Side-chain changes in a minibinder against a YkgJ family protein

The target is a bacterial YkgJ family cysteine cluster protein.

Target sequence: MENEWIPLSPDDAFTFACRPGGVCFNDCCRDLNQFLTPYDILRLKNRLGLPSDVFLERYTVTHIGPETGLPVVVLRQDSASGMTCPFVSDKGCTVYADRPSSCRAYPLARLASRSRETGQITERYALIREPHCKGFREGERRTVRGWIEEQGLPVYNEMNDRLMEIIGLKARCHPQPLDVRERHLFHLAAYDLDAFRRQAVENDLLKDLASLPHGPAVADIDDETLLRFSLDWLKRTLFLQAGGGTS

Starting binder sequence: MKKLKKKLKKLKKFLEENGFTLIMFSFVPDIDIFLQQLSNAKVPEDKIDEIIDEIFKEFKKEKK

Predicted complex (target, then binder):
């Protein structure tokens, strides 16, 4: 039985609930190329109380996206246990409050584009309806907009759209593959935020940005503010650098 | 899936040429990874094909 794809506007309504322990609750946890955005990683490492490098080593594998040529981070699976998400349990998701963007948006898929001229973002949504999932019959009726708010998606969407702007710049301004140093810097700024912070403190990385509102020690900046700065730093360092030459 | 990949590359190129930056599904902009996510969600290929065509139509209207 194949799933339905139903385009929805933000004010269109759908019915859904996901019950702990239900078959459809665990099905997305089993279909397992769970890609993590920078903000997903930030939320998960803090939920687990881990430095970002420890989280990345323990729970993820990094690949190069075949089309973009950029590092992508995927949750590590345990093949001995049937290729399940490391956070699934008998009682549900152990990191539910900080689950990744795609798990959080489920059952919605989001497509977004930005006009470079106006900066306006256009969003499209679709419901991916699984015919055997009881959640589509037994939940509350709400709009797409209501679901996005209920799931806490606005901050995830905002942060993730920042990464997509960088990827668009890479495609336009840096069509050549990243070299080893550039891949390292991308990984550091996008994914390994605690290591980025340490290098910013030790090597004055953020000094050149001169944009810190208070001039406080970078050690004291909260993670969300630091992620915004690290992504902006990455954009300027790799894709807007004044050197003029190709990498 | 090769046919769908080619269609998505055309869409992405069209949007870039017309002043848009595409911010893909589930915050994963790589076309191969996006198609894998749709396959994992068990969306039929013919339905995906229709969706791509609808997206093309909509952005052509926005351009005008």
């Amino acid at each position: 039985m194949e799933n339905e794809w139903i385009p929805l506007s933000p004010d269109d309504a759908f019915t859904f609930a996901c019950r702990p322990g239900g078959v459809c609750f665990n099905d997305c946890c089993r279909d397992l190329n769970q890609f993590l955005t920078p903000y997903d990683i930030l939320r998960l490492k803090n939920r687990l109380g881990l430095p970002s490098d420890v989280f990345l080593e323990r729970y993820t594998v990094t690949h190069i996206g075949p089309e973009t040529g950029l590092p992508v981070v995927v949750l590590r699976q345990d093949s001995a246990s049937g290729m399940t998400c490391p956070f699934v349990s008998d009682k549900g998701c152990t990191v539910y409050a900080d689950r990744p963007s795609s798990c959080r948006a489920y059952p919605l898929a989001r497509l977004a584009s930005r006009s470079r001229e106006t900066g306006q973002i256009t969003e499209r949504y679709a419901l991916i309806r699984e015919p055997h999932c009881k959640g589509f019959r037994e939940g509350e009726r709400r709009t797409v907009r209501g679901w996005i708010e209920e799931q806490g998606l606005p901050v995830y969407n905002e942060m993730n759209d920042r990464l997509m702007e960088i990827i668009g710049l890479k495609a336009r301004c840096h069509p050549q593959p990243l070299d080893v140093r550039e891949r390292h810097l991308f990984h550091l700024a996008a994914y390994d935020l605690d290591a980025f912070r340490r290098q910013a403190v030790e090597n004055d990385l953020l000094k050149d940005l001169a944009s810190l509102p208070h001039g406080p020690a970078v050690a004291d900046i909260d993670d969300e503010t630091l992620l915004r700065f690290s992504l902006d730093w990455l954009k300027r360092t790799l894709f807007l650098q004044a050197g003029g030459g190709t990498s | 899936m090769k046919k769908l990949k080619k269609k998505l590359k055309k869409l992405k190129k069209f949007l870039e040429e017309n002043g848009f930056t595409l911010i893909m599904f589930s915050f994963v902009p790589d076309i191969d990874i996006f198609l894998q996510q749709l396959s994992n969600a068990k969306v039929p290929e013919d339905k995906i094909d229709e969706i791509i065509d609808e997206i093309f139509k909509e952005f052509k209207k926005e351009k005008k």

All structures and binding effects described here are computed predictions that only experiments could confirm.

1. The binder change P29F is predicted to leave binding about the same. Proline 29 lies in a loop against target M164 and I167. Phenylalanine keeps these neighbours and also reaches target T68, V72 and L163. The largely nonpolar site appears to have room for an aromatic ring, but the added contact brings no evident benefit. The starting design remains the parent, the best design so far, on which the next mutant is built.

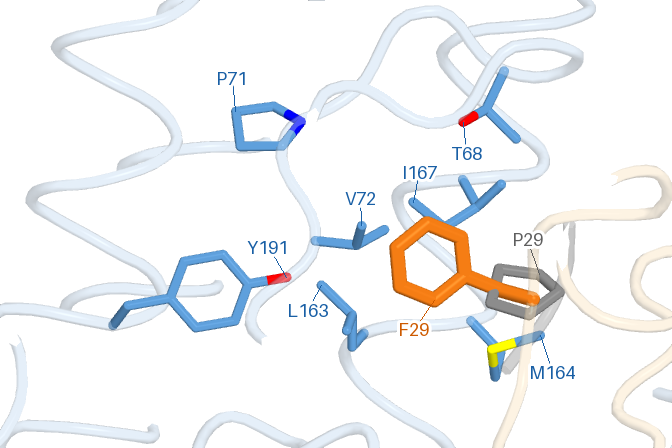
Binder change P29F near target T68, V72, L163, M164 and I167, with the old side chain gray, the new one orange and target residues blue. Only one of the repeated predictions is pictured each time, with dashes for its possible hydrogen bonds; the discussion ignores those that don't recur across predictions.

2. With T21D, the mutant is expected to be neither a stronger nor a weaker binder. This loop position keeps its backbone hydrogen bond to target R114, and the new carboxylate forms salt bridges with target R116 and R172. Binder E16, however, loses its bridges to those same arginines. One acid replaces another, which may explain the even result, and the parent is unchanged.

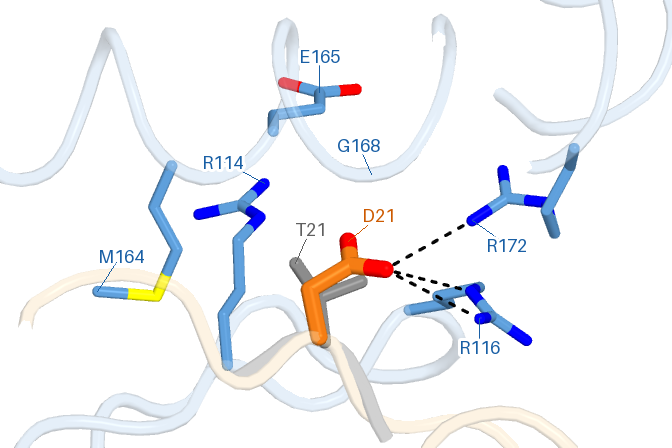
Binder change T21D beside target R114, R116 and R172.

3. Combining T21D with A41K is predicted to strengthen binding. Binder D21 again takes over target R116 and R172 from binder E16. In another loop, lysine 41 keeps the backbone hydrogen bond that alanine makes to target N3, while binder I51 gains contact with target P7. Since T21D alone is neutral, the lysine seems to make the difference, at least alongside the aspartate, although its own contacts do not show why. This mutant becomes the parent.

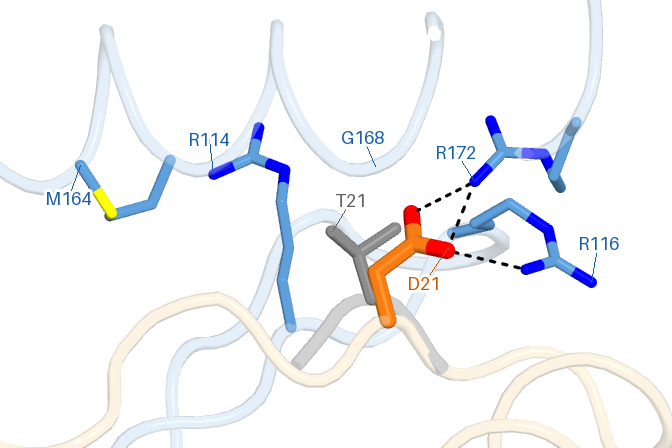
Binder change T21D in the double mutant, with target R114, R116, M164, G168 and R172.

4. The K42Y mutant is expected to be a weaker binder and is set aside. In the parent, this loop lysine only grazes target E2 and N3. The mutant cannot be placed reliably on the target, so its contacts offer no explanation. Losing a positive charge near the target's acidic N-terminal segment is one possible cost.

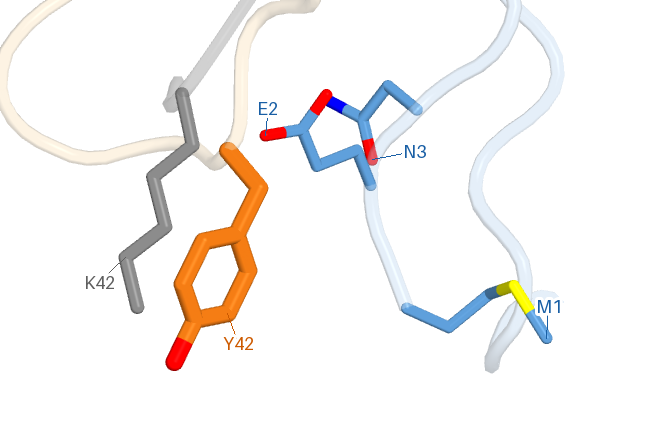
Binder change K42Y near target M1, E2 and N3.

5. Together, K12R and F27L are predicted to weaken binding. In the binder's first helix, arginine preserves the salt bridge that lysine 12 makes with target E67. In the loop, phenylalanine 27 rests against target S101, S102 and A105, whereas leucine leaves that patch and only brushes target F35. Loss of the broad, flat ring is the likelier cause, though neither change is tested alone. Neither is kept.

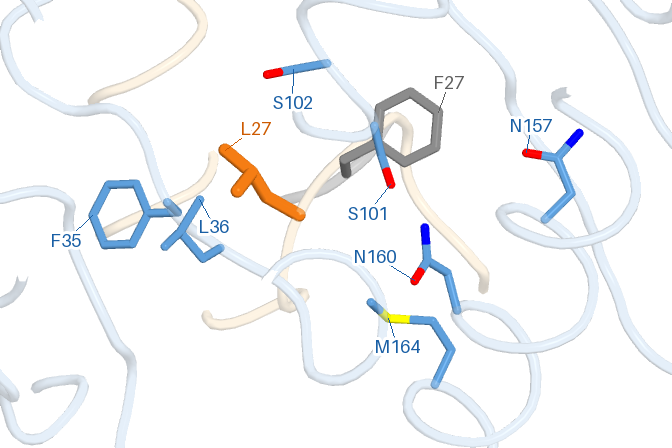
Binder change F27L with target F35, S101, S102 and N160.

6. A mutant carrying I23H, F27H and I31N is expected to be a much weaker binder. In the parent's loop, I23 lies against target A112, D161 and M164, and F27 occupies the patch around target S101. Binder I31, in the second helix, touches target E67. Each change replaces a hydrophobic side chain with a more polar one that would cost more to bury. No dependable bound structure emerges, however, and the loss cannot be assigned to any one change. The parent stands.

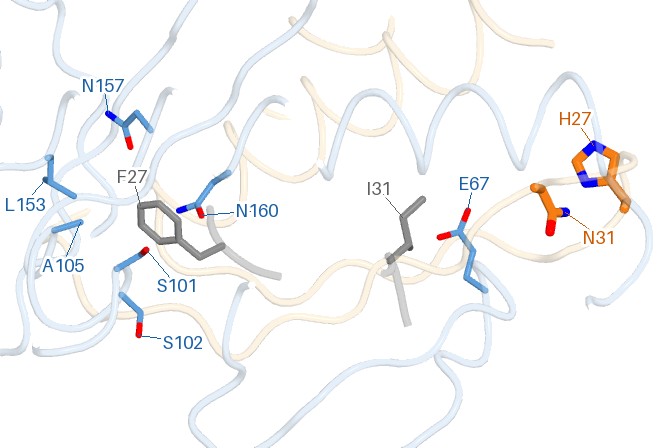
Binder changes F27H and I31N, overlaid on the parent's pose, with target E67, S101, S102 and A105.

7. The combination of S26N, I33L and F59Y is predicted to strengthen binding. Loop residue 26 retains its backbone pairing with target R110, and asparagine adds a side-chain hydrogen bond to that backbone and a contact with target A109. In the second helix, leucine 33 meets target F35, P66 and V72, just as isoleucine does. In the third, phenylalanine 59 scarcely reaches target S113 and R124, while tyrosine, with its hydroxyl, hydrogen-bonds to S113. The new bonds plausibly outweigh contacts lost at binder Q37 and I55, but no single change can be credited. All three pass into the new parent.

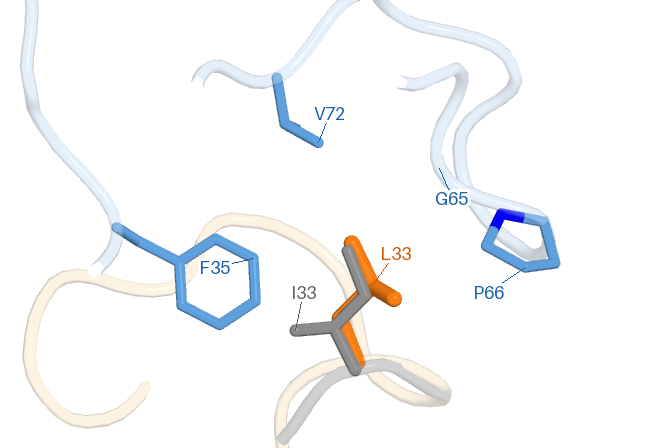
Binder change I33L among target F35, G65, P66 and V72.

8. Introducing K12Y and D30Y is predicted to weaken binding greatly. The parent's K12 forms a salt bridge with target E67. Its loop residue D30 hydrogen-bonds to the backbone of target E67 and T68 and to the T68 side chain, despite the nearby negative charge of E67. The mutant's placement is uncertain, but tyrosines would remove the salt bridge and probably disrupt a network suited to a short carboxylate. Their separate effects are unknown, and both are dropped.

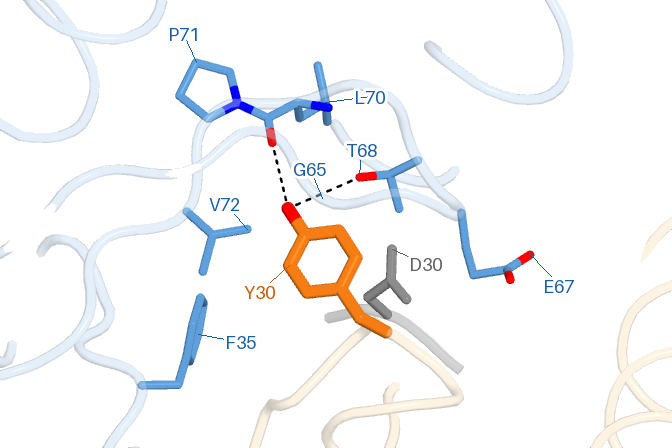
Binder change D30Y beside target G65, E67 and T68.

9. With F27P and K42G, the design is expected to be a weaker binder. Proline 27 touches target T37 and S101 but gives up the phenylalanine's contacts with target S102, A105 and R110. Binder N26 also loses its side-chain bond to target R110. Glycine 42, like the lysine, makes little contact, but it removes a charge and adds flexibility. Either change could contribute, consistent with mutants 4 and 5, and the parent is retained.

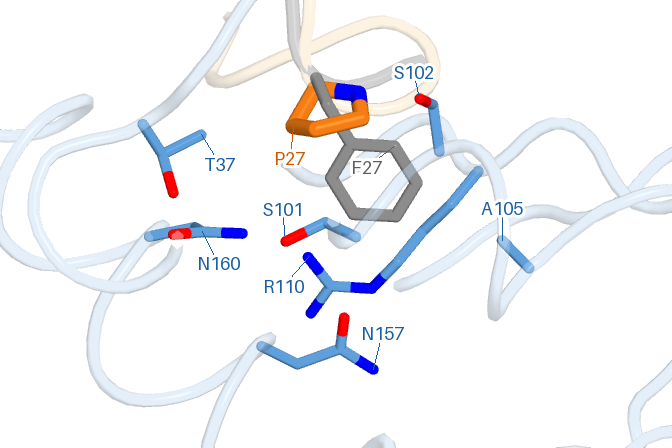
Binder change F27P with target T37, S101, S102, A105 and R110.

10. Little change in binding is predicted for I23Q. In the current parent, this loop isoleucine makes only marginal contact with target A112. The longer glutamine reaches I167 and G168 on a target helix. Meanwhile binder P29 loses contact with target I167, and binder F20 loses its backbone bond to target R116. Gains and losses may cancel, and the change is not adopted here.

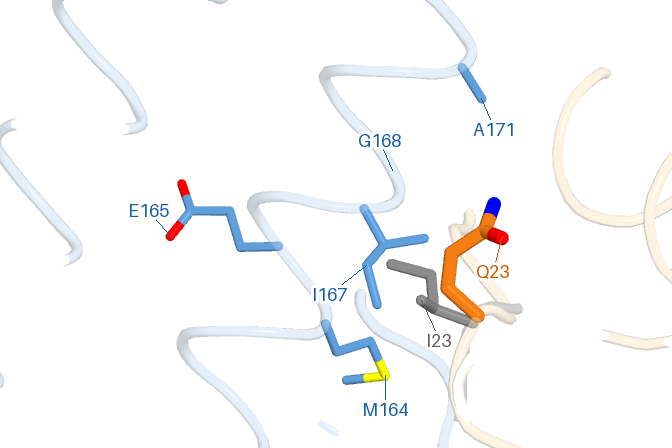
Binder change I23Q near target M164, I167 and G168.

11. The I55V mutant is expected to bind about as well as the parent. Isoleucine and valine at this third-helix position both lean against target R124. The extra carbon of isoleucine therefore seems dispensable, but removing it offers no advantage, and the parent keeps I55.

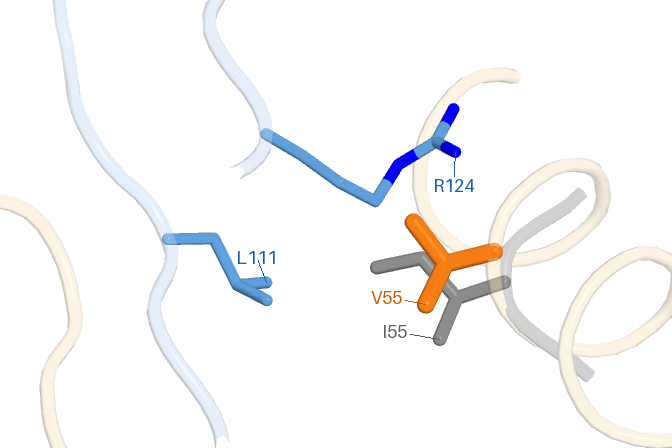
Binder change I55V with target L111 and R124.

12. Making F27Y, I31V and Q36M together is predicted to weaken binding severely. Tyrosine adds a hydroxyl to the ring that sits against target S101, S102, A105 and R110. In the second helix, valine shortens a side chain touching target E67, and methionine replaces a glutamine that hardly meets target N33. The mutant has no trustworthy bound model. A poorly accommodated hydroxyl would fit the other losses involving binder F27, but this remains an inference. None of the changes is carried forward.

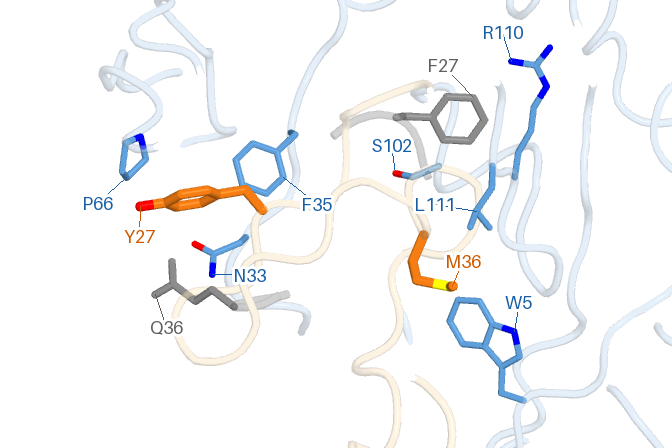
Binder changes F27Y and Q36M, overlaid on the parent's pose, with target N33, F35, S102 and R110.

13. The K47Q mutant is expected to be a stronger binder. Lysine 47, in the third helix, only skims target W5. Glutamine settles against target E4 and hydrogen-bonds to the backbone of W5, while binder F34 also gains contact with that tryptophan. A neutral amide that engages the backbone apparently suits this target strand better than a charge with no salt bridge across the interface. This mutant becomes the parent.

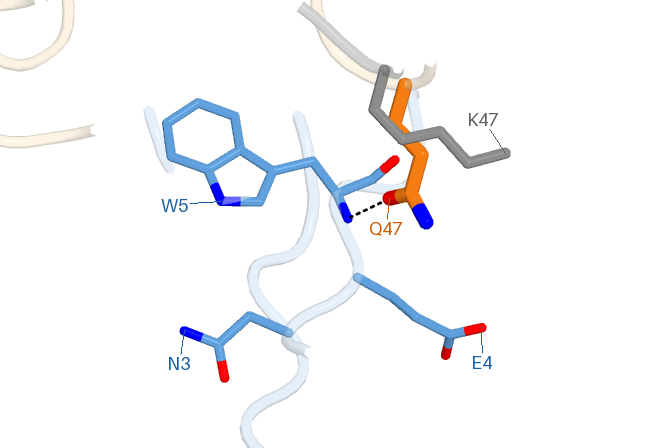
Binder change K47Q alongside target N3, E4 and W5.

14. N40R is predicted neither to strengthen nor to weaken binding appreciably. At the end of the binder's second helix, arginine turns the asparagine's glancing contact with target N33 into a fuller one. It forms no salt bridge or hydrogen bond with the target, which may be why the extra reach counts for little. The parent keeps N40.

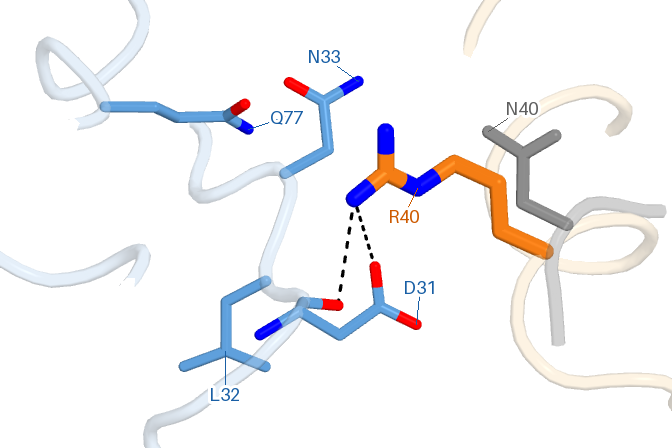
Binder change N40R near target D31, L32, N33 and Q77.

15. The pair F25W and P44H is expected to leave binding essentially unchanged. Tryptophan 25 lies against target L111 as phenylalanine does, and histidine 44 inherits the proline's contact with target E2. Both loop positions seem to tolerate larger rings, but neither finds a new partner, and the parent stays as it is.

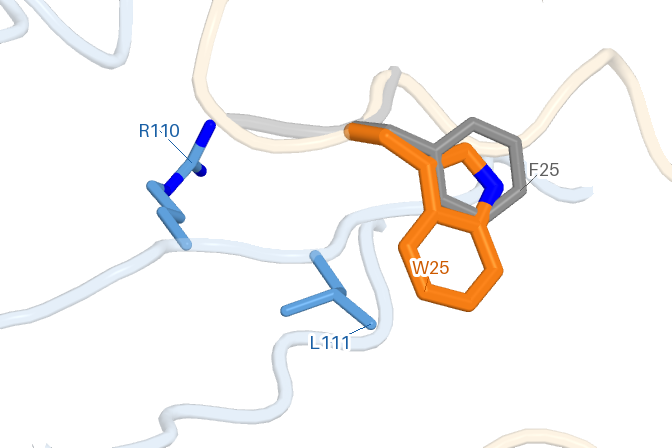
Binder change F25W beside target R110 and L111.

16. Pairing F20Q with I23Q is predicted to strengthen binding. Loop residue 20 stays against target S115 but loses its backbone bond to target R116. Glutamine 23 exchanges a faint contact with target A112 for a place against target M164, I167 and G168. Neighbouring binder M24 likewise gives up backbone pairing with target A112 and meets target N160, suggesting a shift from the target's strand toward its helix. I23Q alone is neutral in an earlier parent and F20Q is untested alone, so the gain may come from F20Q or from the combination. Both changes are kept.

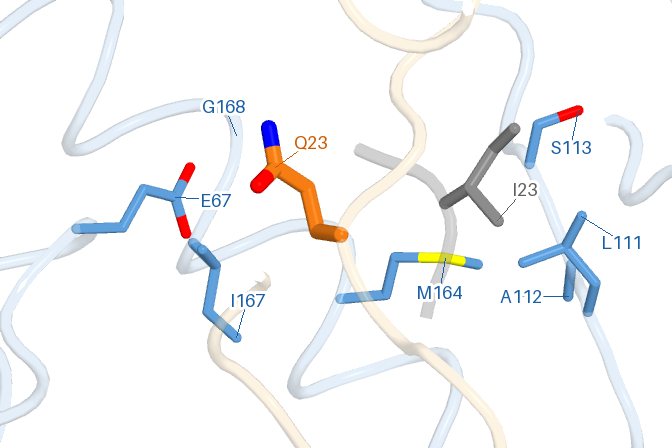
Binder change I23Q with target A112, M164, I167 and G168.

Mutant 16 is the best design overall. It carries F20Q, T21D, I23Q, S26N, I33L, A41K, K47Q and F59Y, has a confidently modelled interface, and is expected to be a much stronger binder than the starting design.

Final binder sequence: MKKLKKKLKKLKKFLEENGQDLQMFNFVPDIDLFLQQLSNKKVPEDQIDEIIDEIFKEYKKEKK

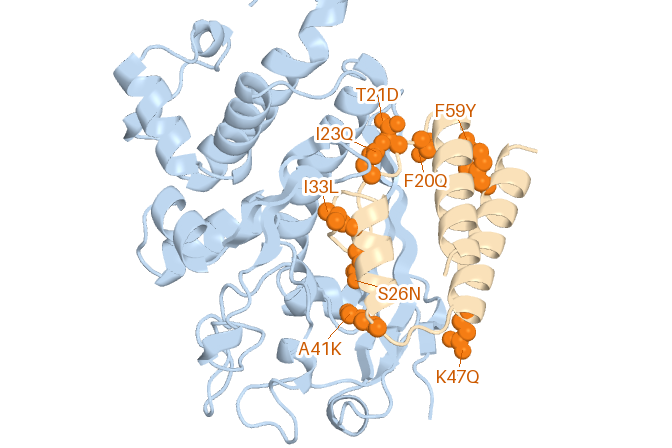
The whole final complex, with the target pale blue, the binder pale orange and side chains that differ from the start as orange spheres.

The predictions favor a binder whose long loop pairs with the target backbone at R110, R114 and R116 while reaching the target helix around M164. In this loop, the favored design has an acid at position 21 facing target R116 and R172, glutamines at 20 and 23, and an asparagine at 26 bonded to the target backbone, although each of these helps only as part of a tested combination. Phenylalanine appears to suit binder position 27, against target S101, S102 and A105. Around target E67 and T68, the predictions favor a short hydrogen-bond acceptor at binder position 30 and a positive charge at 12.

Nonpolar binder side chains complete the modelled interface: L22 and F25 meet target L111, L33 meets target F35, P66 and V72, and L38, I48 and I51 gather around target W5. The best-isolated predicted gains come from glutamine at binder position 47, bonded to the backbone of target W5, and lysine at 41, which forms a salt bridge with target D31 in the final model.

The predictions discourage replacing binder K42 or F27, or putting tyrosines at both 12 and 30, although only K42 is tested by a single change. Extra bulk at binder positions 25, 29, 40 and 44 is tolerated, but it is not expected to strengthen binding.